Scientist: The target is a DNA-binding MarR family transcriptional regulator from Burkholderiaceae, with this sequence: MSNDSDTRRRAEAVLQFNRFYRTFLGAQRDDQPSSPFSLTEIRVLRELDSVGTQTSATLARTLALDSGYLSRILASFARRHLIARSASQADARRTFIYLTEAGRSTYASLKDAAIGGLADRLGKLTTAEQEELINAMEVVQRLLR

The starting minibinder is: SKYEEKIRRFKNYMRRELRKLAKHKENSKEYEDFKVKLLSLADKQNDFFDQQEFFQMLKAVKAGEDEEEDEEGAEEDEEYYNKYLKKL

Predicted structure:
């Protein structure tokens, strides 16, 4: 009973850290009123860049996205020439989605901008503080695998 | 605390809109169009309100188990956020 109470308190602390960290990751995007992509749109681009071709149904399941909302995102990406579609050779009724060359270039630029923004924020720390932060993150990743 | 107030007011706004969504016939064109617009708006607040929270709130609204809300600033929030929905 007291173990359950202590475990519950620790779980609440993890949830509070998650809110803090999600805000940390998102704060730099909220400061840019002309941001070209939402976080969900970036997740879609990243998944297509990482996995390559896949159906919209698989993409929705993998990203846990509402299929109607994903369809809207993909229609927007198609209009911007960031994705293309091809028919499945195994089943002509299945349509695979993939990044165009422009889509891959766009994601690479978004990734570079995100890394640059994080580098700027880390630059406010000394080198020793940056190492301490990274080590702490590695501990978290190891313990929560 | 200013950040927590922003979150609370957005969640109150979204709850009111989800009550309106729930009055539509599920899977109708009107329902799906409105849902997608609300999801698009929620995605702008993805740092503190994601799709999981969206659908949890929708489920609570449909069950009549949603949280009581403070009406402070409700008209201002509707005017502000409805402009975004109109653009979508």
């Amino acid at each position: 009973m007291s173990n359950d109470s202590d475990t519950r308190r620790r779980a609440e602390a993890v949830l509070q850290f998650n809110r803090f960290y999600r805000t940390f990751l998102g704060a730099q995007r909220d400061d840019q009123p002309s941001s070209p992509f939402s976080l969900t749109e970036i997740r879609v681009l990243r998944e297509l860049d990482s996995v390559g071709t896949q159906t919209s149904a698989t993409l929705a399941r993998t990203l846990a996205l509402d299929s109607g909302y994903l369809s809207r995102i993909l229609a927007s990406f198609a209009r911007r020439h960031l994705i293309a579609r091809s028919a499945s050779q195994a089943d002509a009724r299945r349509t695979f989605i993939y990044l165009t060359e422009a889509g891959r270039s766009t994601y690479a630029s978004l990734k570079d901008a995100a890394i640059g923004g994080l580098a700027d924020r880390l630059g406010k720390l000394t080198t020793a503080e940056q190492e301490e932060l990274i080590n702490a993150m590695e501990v978290v990743q190891r313990l929560l695998r | 605390s200013k950040y927590e107030e922003k979150i609370r007011r957005f969640k109150n706004y979204m709850r009111r809109e989800l009550r309106k969504l729930a009055k539509h016939k599920e899977n109708s064109k009107e329902y799906e169009d409105f849902k997608v617009k609300l999801l698009s708006l929620a995605d702008k607040q993805n740092d503190f309100f994601d799709q999981q929270e969206f659908f949890q709130m929708l489920k609570a609204v449909k069950a009549g188990e949603d949280e009581e809300e403070d009406e402070e600033g409700a008209e201002e929030d509707e005017e502000y956020y409805n402009k975004y929905l109109k653009k979508l």

All structures and changes in binding here are computed predictions, not measurements.

The first replacement is Lys44→Arg, in the binder's second helix, where the lysine has no steady contact with the target. Does it help, hurt, or make no difference?

Colleague: It is predicted to be neutral. The arginine rests against target Ser38, and binder Asp47 gains a salt bridge to target Arg29, while binder Gln51 loses a hydrogen bond to the backbone of target Ala64. The starting design remains the parent sequence, the best so far, on which the next step builds.

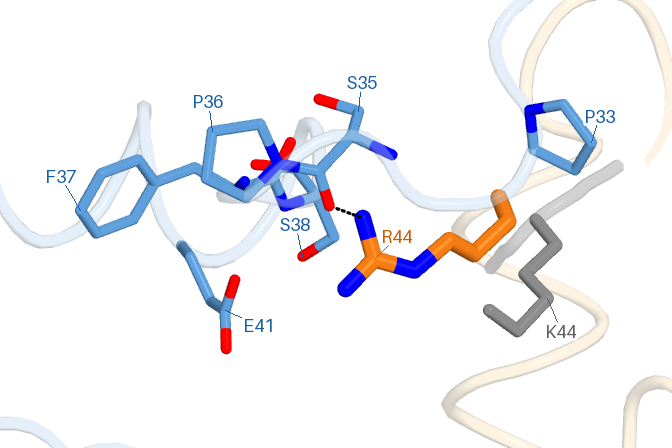
Lys44→Arg near target Pro36, Ser38 and Glu41, with the old side chain gray, the new one orange and target residues blue. Only one of the repeated predictions is pictured each time, with dashes for its possible hydrogen bonds; only those that persist from model to model count as bonds in the text.

Scientist: In the same helix, Val36 nestles against target Gly68, Tyr69 and Arg72. Is Val36→Ala an upgrade?

Colleague: No, a predicted downgrade, and the binder can no longer be placed reliably on the target. Alanine is probably too small to cover the patch that valine's branched side chain fits. Valine stays.

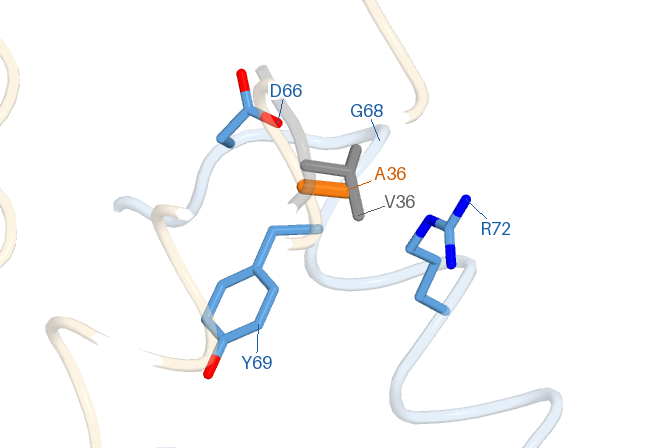
Val36→Ala beside target Gly68, Tyr69 and Arg72.

Scientist: Asp43, also in the second helix, hydrogen-bonds to target Ser38, Thr40 and Tyr69. Is Asp43→Leu deleterious to binding?

Colleague: Yes, severely so in the prediction, which gives no dependable bound arrangement. Leucine has roughly aspartate's shape but cannot accept hydrogen bonds, so it likely leaves those target hydroxyl groups without a partner.

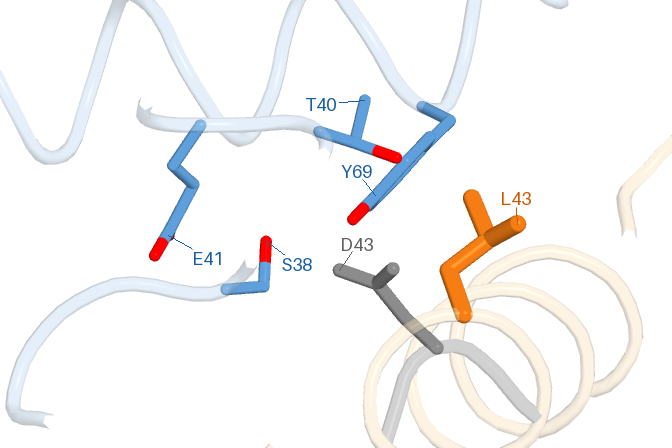
Asp43→Leu with target Ser38, Thr40 and Tyr69.

Scientist: Asn46, in the loop after that helix, touches target Leu39. How do you rate Asn46→Ser?

Colleague: Neutral, as modelled. Serine keeps that contact. Binder Asp47 gains a backbone hydrogen bond to target Arg22 and a salt bridge to target Arg29, while binder Gln51 lets go of target Ala64. Either small polar residue seems adequate, and the parent sequence is unchanged.

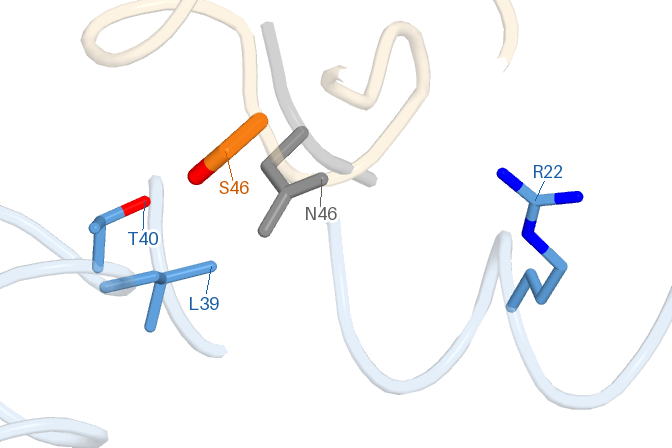
Asn46→Ser near target Arg22, Leu39 and Thr40.

Scientist: The binder's own Leu39, in the second helix, lies against target Asp66 and Tyr69. Is Leu39→Phe an upgrade?

Colleague: No, it is computed to be a large downgrade, with no trustworthy docked structure. Both residues are hydrophobic, so shape is the likely problem: a broad, rigid ring may not fit where leucine does.

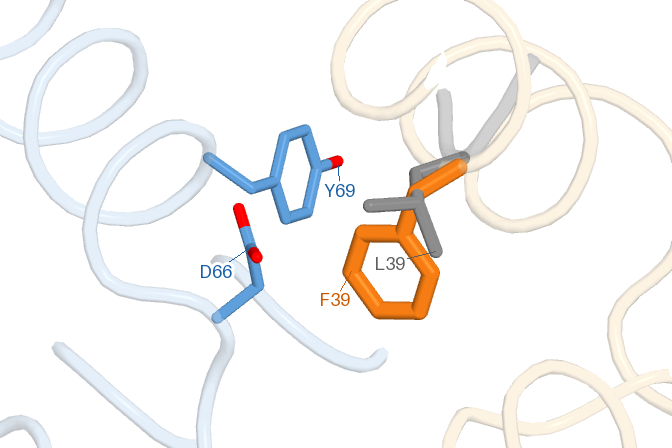
Binder Leu39→Phe beside target Asp66 and Tyr69.

Scientist: Back to Asp43 and its bonds with target Ser38, Thr40 and Tyr69. Is Asp43→Met deleterious?

Colleague: Yes, predicted binding is far worse, and the binder's placement becomes uncertain. Methionine is more flexible than leucine, but flexibility apparently cannot make up for losing the carboxylate.

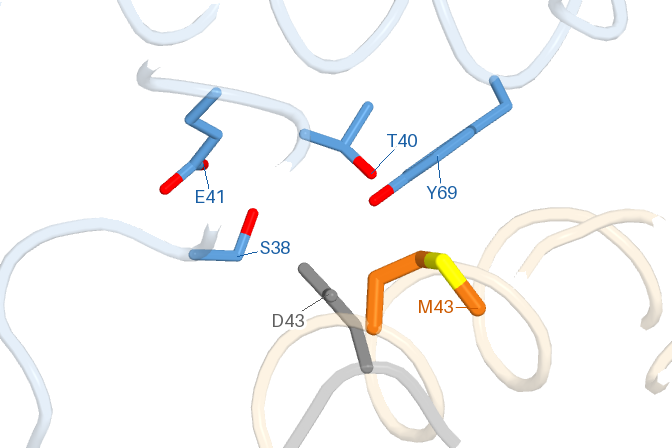
Asp43→Met among target Ser38, Thr40, Glu41 and Tyr69.

Scientist: Lys35, in the binder's second helix, forms a salt bridge with target Asp66. Rate Lys35→Tyr: helps, hurts, or neutral?

Colleague: It hurts badly in the prediction, and no convincing complex emerges. Tyrosine removes the positive charge facing that aspartate and adds a stiff ring; either could contribute.

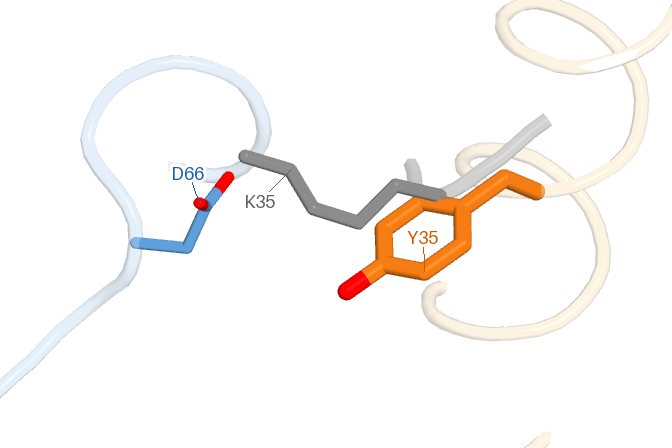
Lys35→Tyr next to target Asp66.

Scientist: Is Asp43→Lys an upgrade? It reverses the charge facing target Ser38, Thr40 and Tyr69.

Colleague: No, a steep predicted downgrade, without a reliable structure to inspect. Lysine's charged amine donates hydrogen bonds where aspartate accepts them, and its longer chain probably overshoots the site.

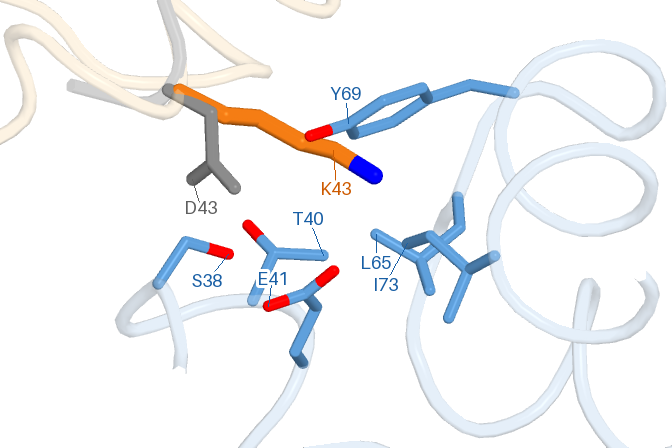
Asp43→Lys, laid onto the earlier design's pose, with target Ser38, Thr40, Glu41 and Tyr69.

Scientist: Asp43→Gln keeps a polar group at the position that bonds to those same target hydroxyls. Is it deleterious?

Colleague: Yes, it is expected to bind far worse, and again the binding mode is unresolved. Glutamine can accept hydrogen bonds, but it is longer and uncharged. That suggests polarity alone is insufficient, and that the site needs aspartate's short reach, its charge, or both.

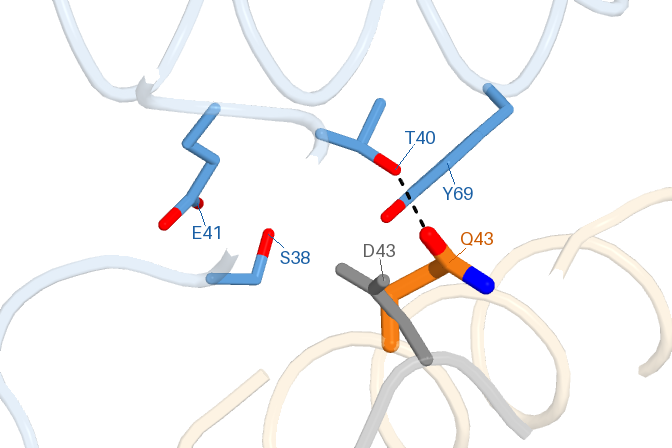
Asp43→Gln facing target Ser38, Thr40 and Tyr69.

Scientist: Phe55, in the binder's third helix, leans on target Asp66. Does Phe55→Ala help, hurt, or neither?

Colleague: Neither, by the prediction. Alanine has no steady target contact, and binder Gln51 loses its bond to the backbone of target Ala64. The ring seems to contribute little, a reminder that a residue can touch the target without being needed. The parent sequence keeps Phe55.

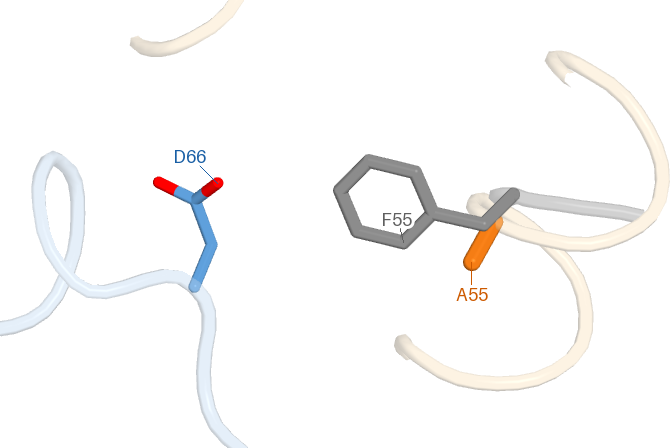
Phe55→Ala near target Asp66.

Scientist: Ile7, in the binder's first helix, makes no consistent contact with the target. Is Ile7→Leu an upgrade?

Colleague: Yes, a large predicted upgrade, and this becomes the parent sequence. Leucine has no steady target contact either, but binder Tyr3 now touches target Ala27 and hydrogen-bonds to target Asp30, and binder Asp47 pairs with target Arg29. Binder Asn46 loses its contact with target Leu39, and binder Gln51 its bond to target Ala64.

Leucine generally suits helices better than isoleucine, which branches close to the backbone, so it may settle the first helix and present Tyr3 better. That is an inference. The Asp47 bridge also appears in neutral steps, so it is unlikely to explain the gain alone.

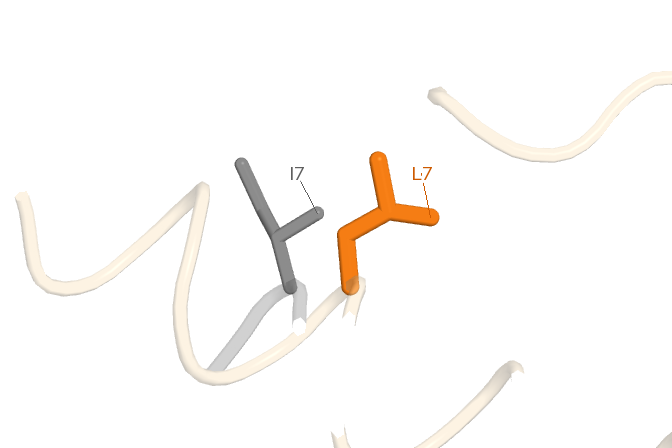
Ile7→Leu, with no target residue close enough to be drawn.

Scientist: With Leu7 in place, binder Lys44 just grazes target Glu41. Is Lys44→Arg deleterious in this setting?

Colleague: No, it is predicted to be advantageous, and it joins the parent sequence. Arg44 forms a salt bridge with target Glu41, binder Lys2 gains one with target Asp30, and binder Asp43 settles against target Ser38. Arginine's long reach and broad charged tip plausibly suit the glutamate. The same replacement is neutral in the starting design, so its value appears to depend on Leu7.

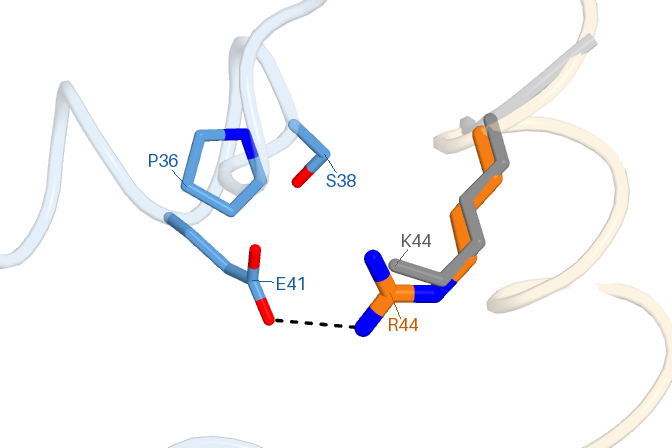
Lys44→Arg with target Pro36, Ser38 and Glu41.

Scientist: Ser40, in the binder's second helix, touches target Tyr69. How do you rate Ser40→Glu?

Colleague: It helps predicted binding and is carried forward. Glutamate keeps the contact with target Tyr69 and extends to target Arg72, lying against it and forming a salt bridge. Binder Phe48 also gains contact with target Leu25. The added length and negative charge probably engage an arginine that serine is too short to use.

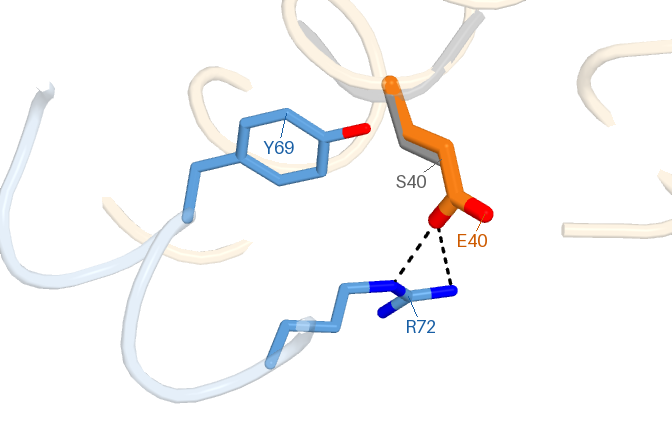
Ser40→Glu beside target Tyr69 and Arg72.

Scientist: Val61, in the binder's third helix, has no stable contact with the target. Is Val61→Ile an upgrade?

Colleague: No, more of a sidegrade in the prediction. Isoleucine does not engage the target either, and the interface contacts are unchanged, so valine stays.

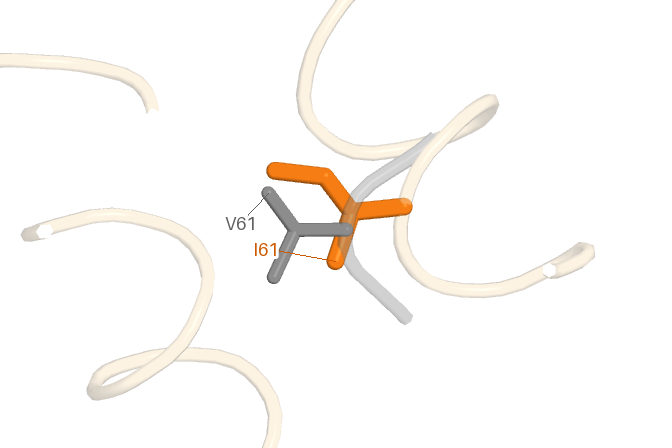
Val61→Ile, with no target residue near enough to show.

Scientist: Glu71 sits in a binder loop, also without a steady target partner. Is Glu71→Gly deleterious?

Colleague: No, it is modelled as neutral and is not kept. Glycine adds no contact, and the loop seems to tolerate both the lost charge and the extra flexibility.

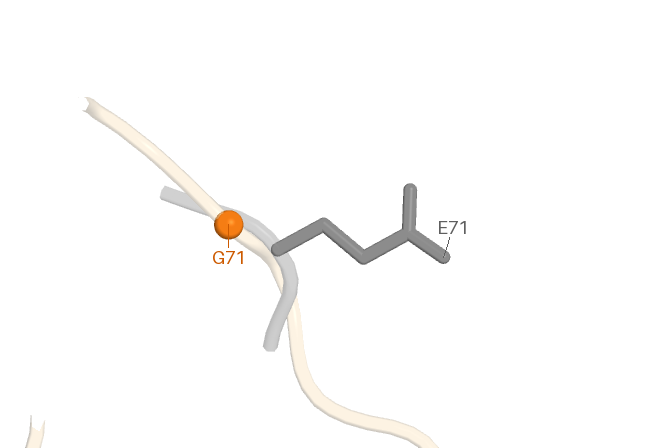
Glu71→Gly, with no target residue within drawing range.

Scientist: Returning to binder Val36, against target Gly68, Tyr69 and Arg72, does Val36→Tyr help, hurt, or leave things level?

Colleague: It hurts predicted binding, so valine is retained. Tyrosine keeps those neighbors and adds a hydrogen bond to target Asp66, while binder Gln51 regains its bond to target Ala64 and presses against that same aspartate. But binder Glu40 now sits near the like charge of target Glu41. Binder Lys2 loses its bridge to target Asp30, and binder Tyr3 loses both its packing there and its bond to the backbone of target Gly26.

The larger ring may shift the binder, buying local contacts at a cost elsewhere. With alanine also worse, this spot seems to favor valine's intermediate size.

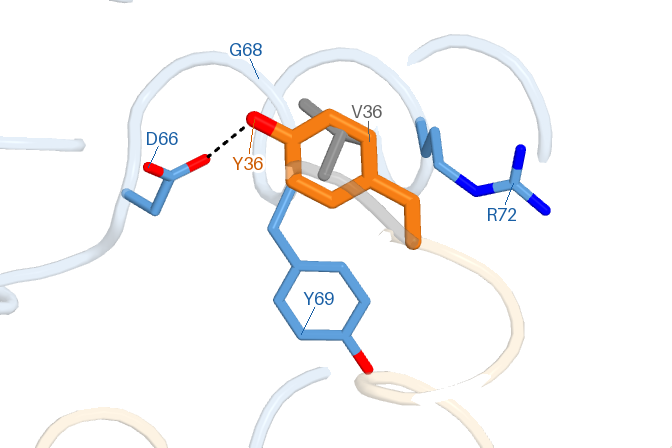
Val36→Tyr among target Asp66, Gly68, Tyr69 and Arg72.

Scientist: In the parent sequence, Asp43 bonds to target Ser38, Thr40 and Tyr69, and to the backbone of that threonine too. Is Asp43→Arg an upgrade?

Colleague: No, a major predicted downgrade, leaving no credible placement for the binder. A long, positive hydrogen-bond donor presumably cannot stand in for a compact acceptor, even with the improvements elsewhere.

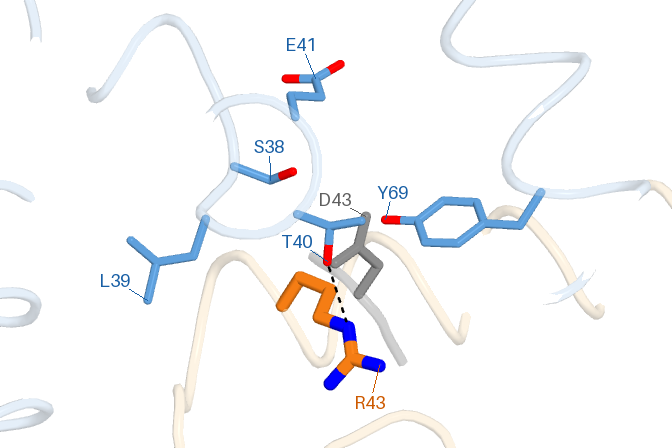
Asp43→Arg near target Ser38, Thr40, Glu41 and Tyr69.

Scientist: Asn82, in the binder's fourth helix, has no lasting target contact. Is Asn82→Asp deleterious?

Colleague: No, its computed effect is neutral, and the parent sequence stands. Aspartate finds no target partner. Binder Tyr3 loses its contact with target Ala27, for no evident reason.

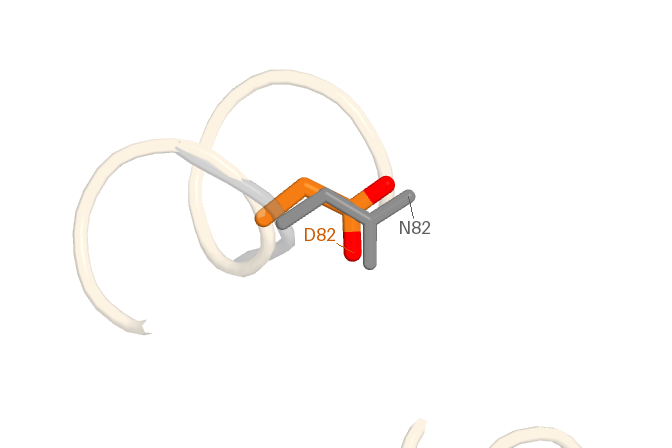
Asn82→Asp, with no target residue close enough to appear.

Scientist: Which design ranks best overall?

Colleague: Ile7→Leu + Ser40→Glu + Lys44→Arg, which is predicted to bind far better than the start and has a confidently modelled interface. Its sequence is: SKYEEKLRRFKNYMRRELRKLAKHKENSKEYEDFKVKLLELADRQNDFFDQQEFFQMLKAVKAGEDEEEDEEGAEEDEEYYNKYLKKL

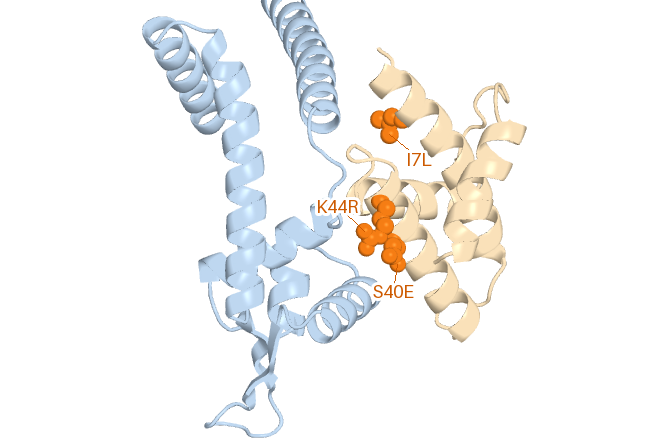
The whole final complex, with the target pale blue, the binder pale orange and the side chains that differ from the start as orange spheres.

Scientist: What does this target want from a binder?

Colleague: The predictions favor a closely fitted second helix. Above all, they favor aspartate at binder position 43, accepting hydrogen bonds from target Ser38, Thr40 and Tyr69. Beside it, the medium-sized aliphatic side chains of binder Val36 and Leu39 cover the area around target Tyr69. Complementary charges surround this core: binder Lys35 for target Asp66, binder Glu40 for target Arg72, and binder Arg44 for target Glu41.

In the first helix, they favor leucine at position 7, probably because it helps position binder Tyr3 near target Ala27 and Asp30. Binder positions 46, 55, 61, 71 and 82 each tolerate the one replacement tried.

They argue against hydrophobic, positive or longer side chains at 43, aromatic rings at 35, 36 or 39, and shrinking 36 to alanine. On this surface, matching size and charge appears to matter more than adding bulk.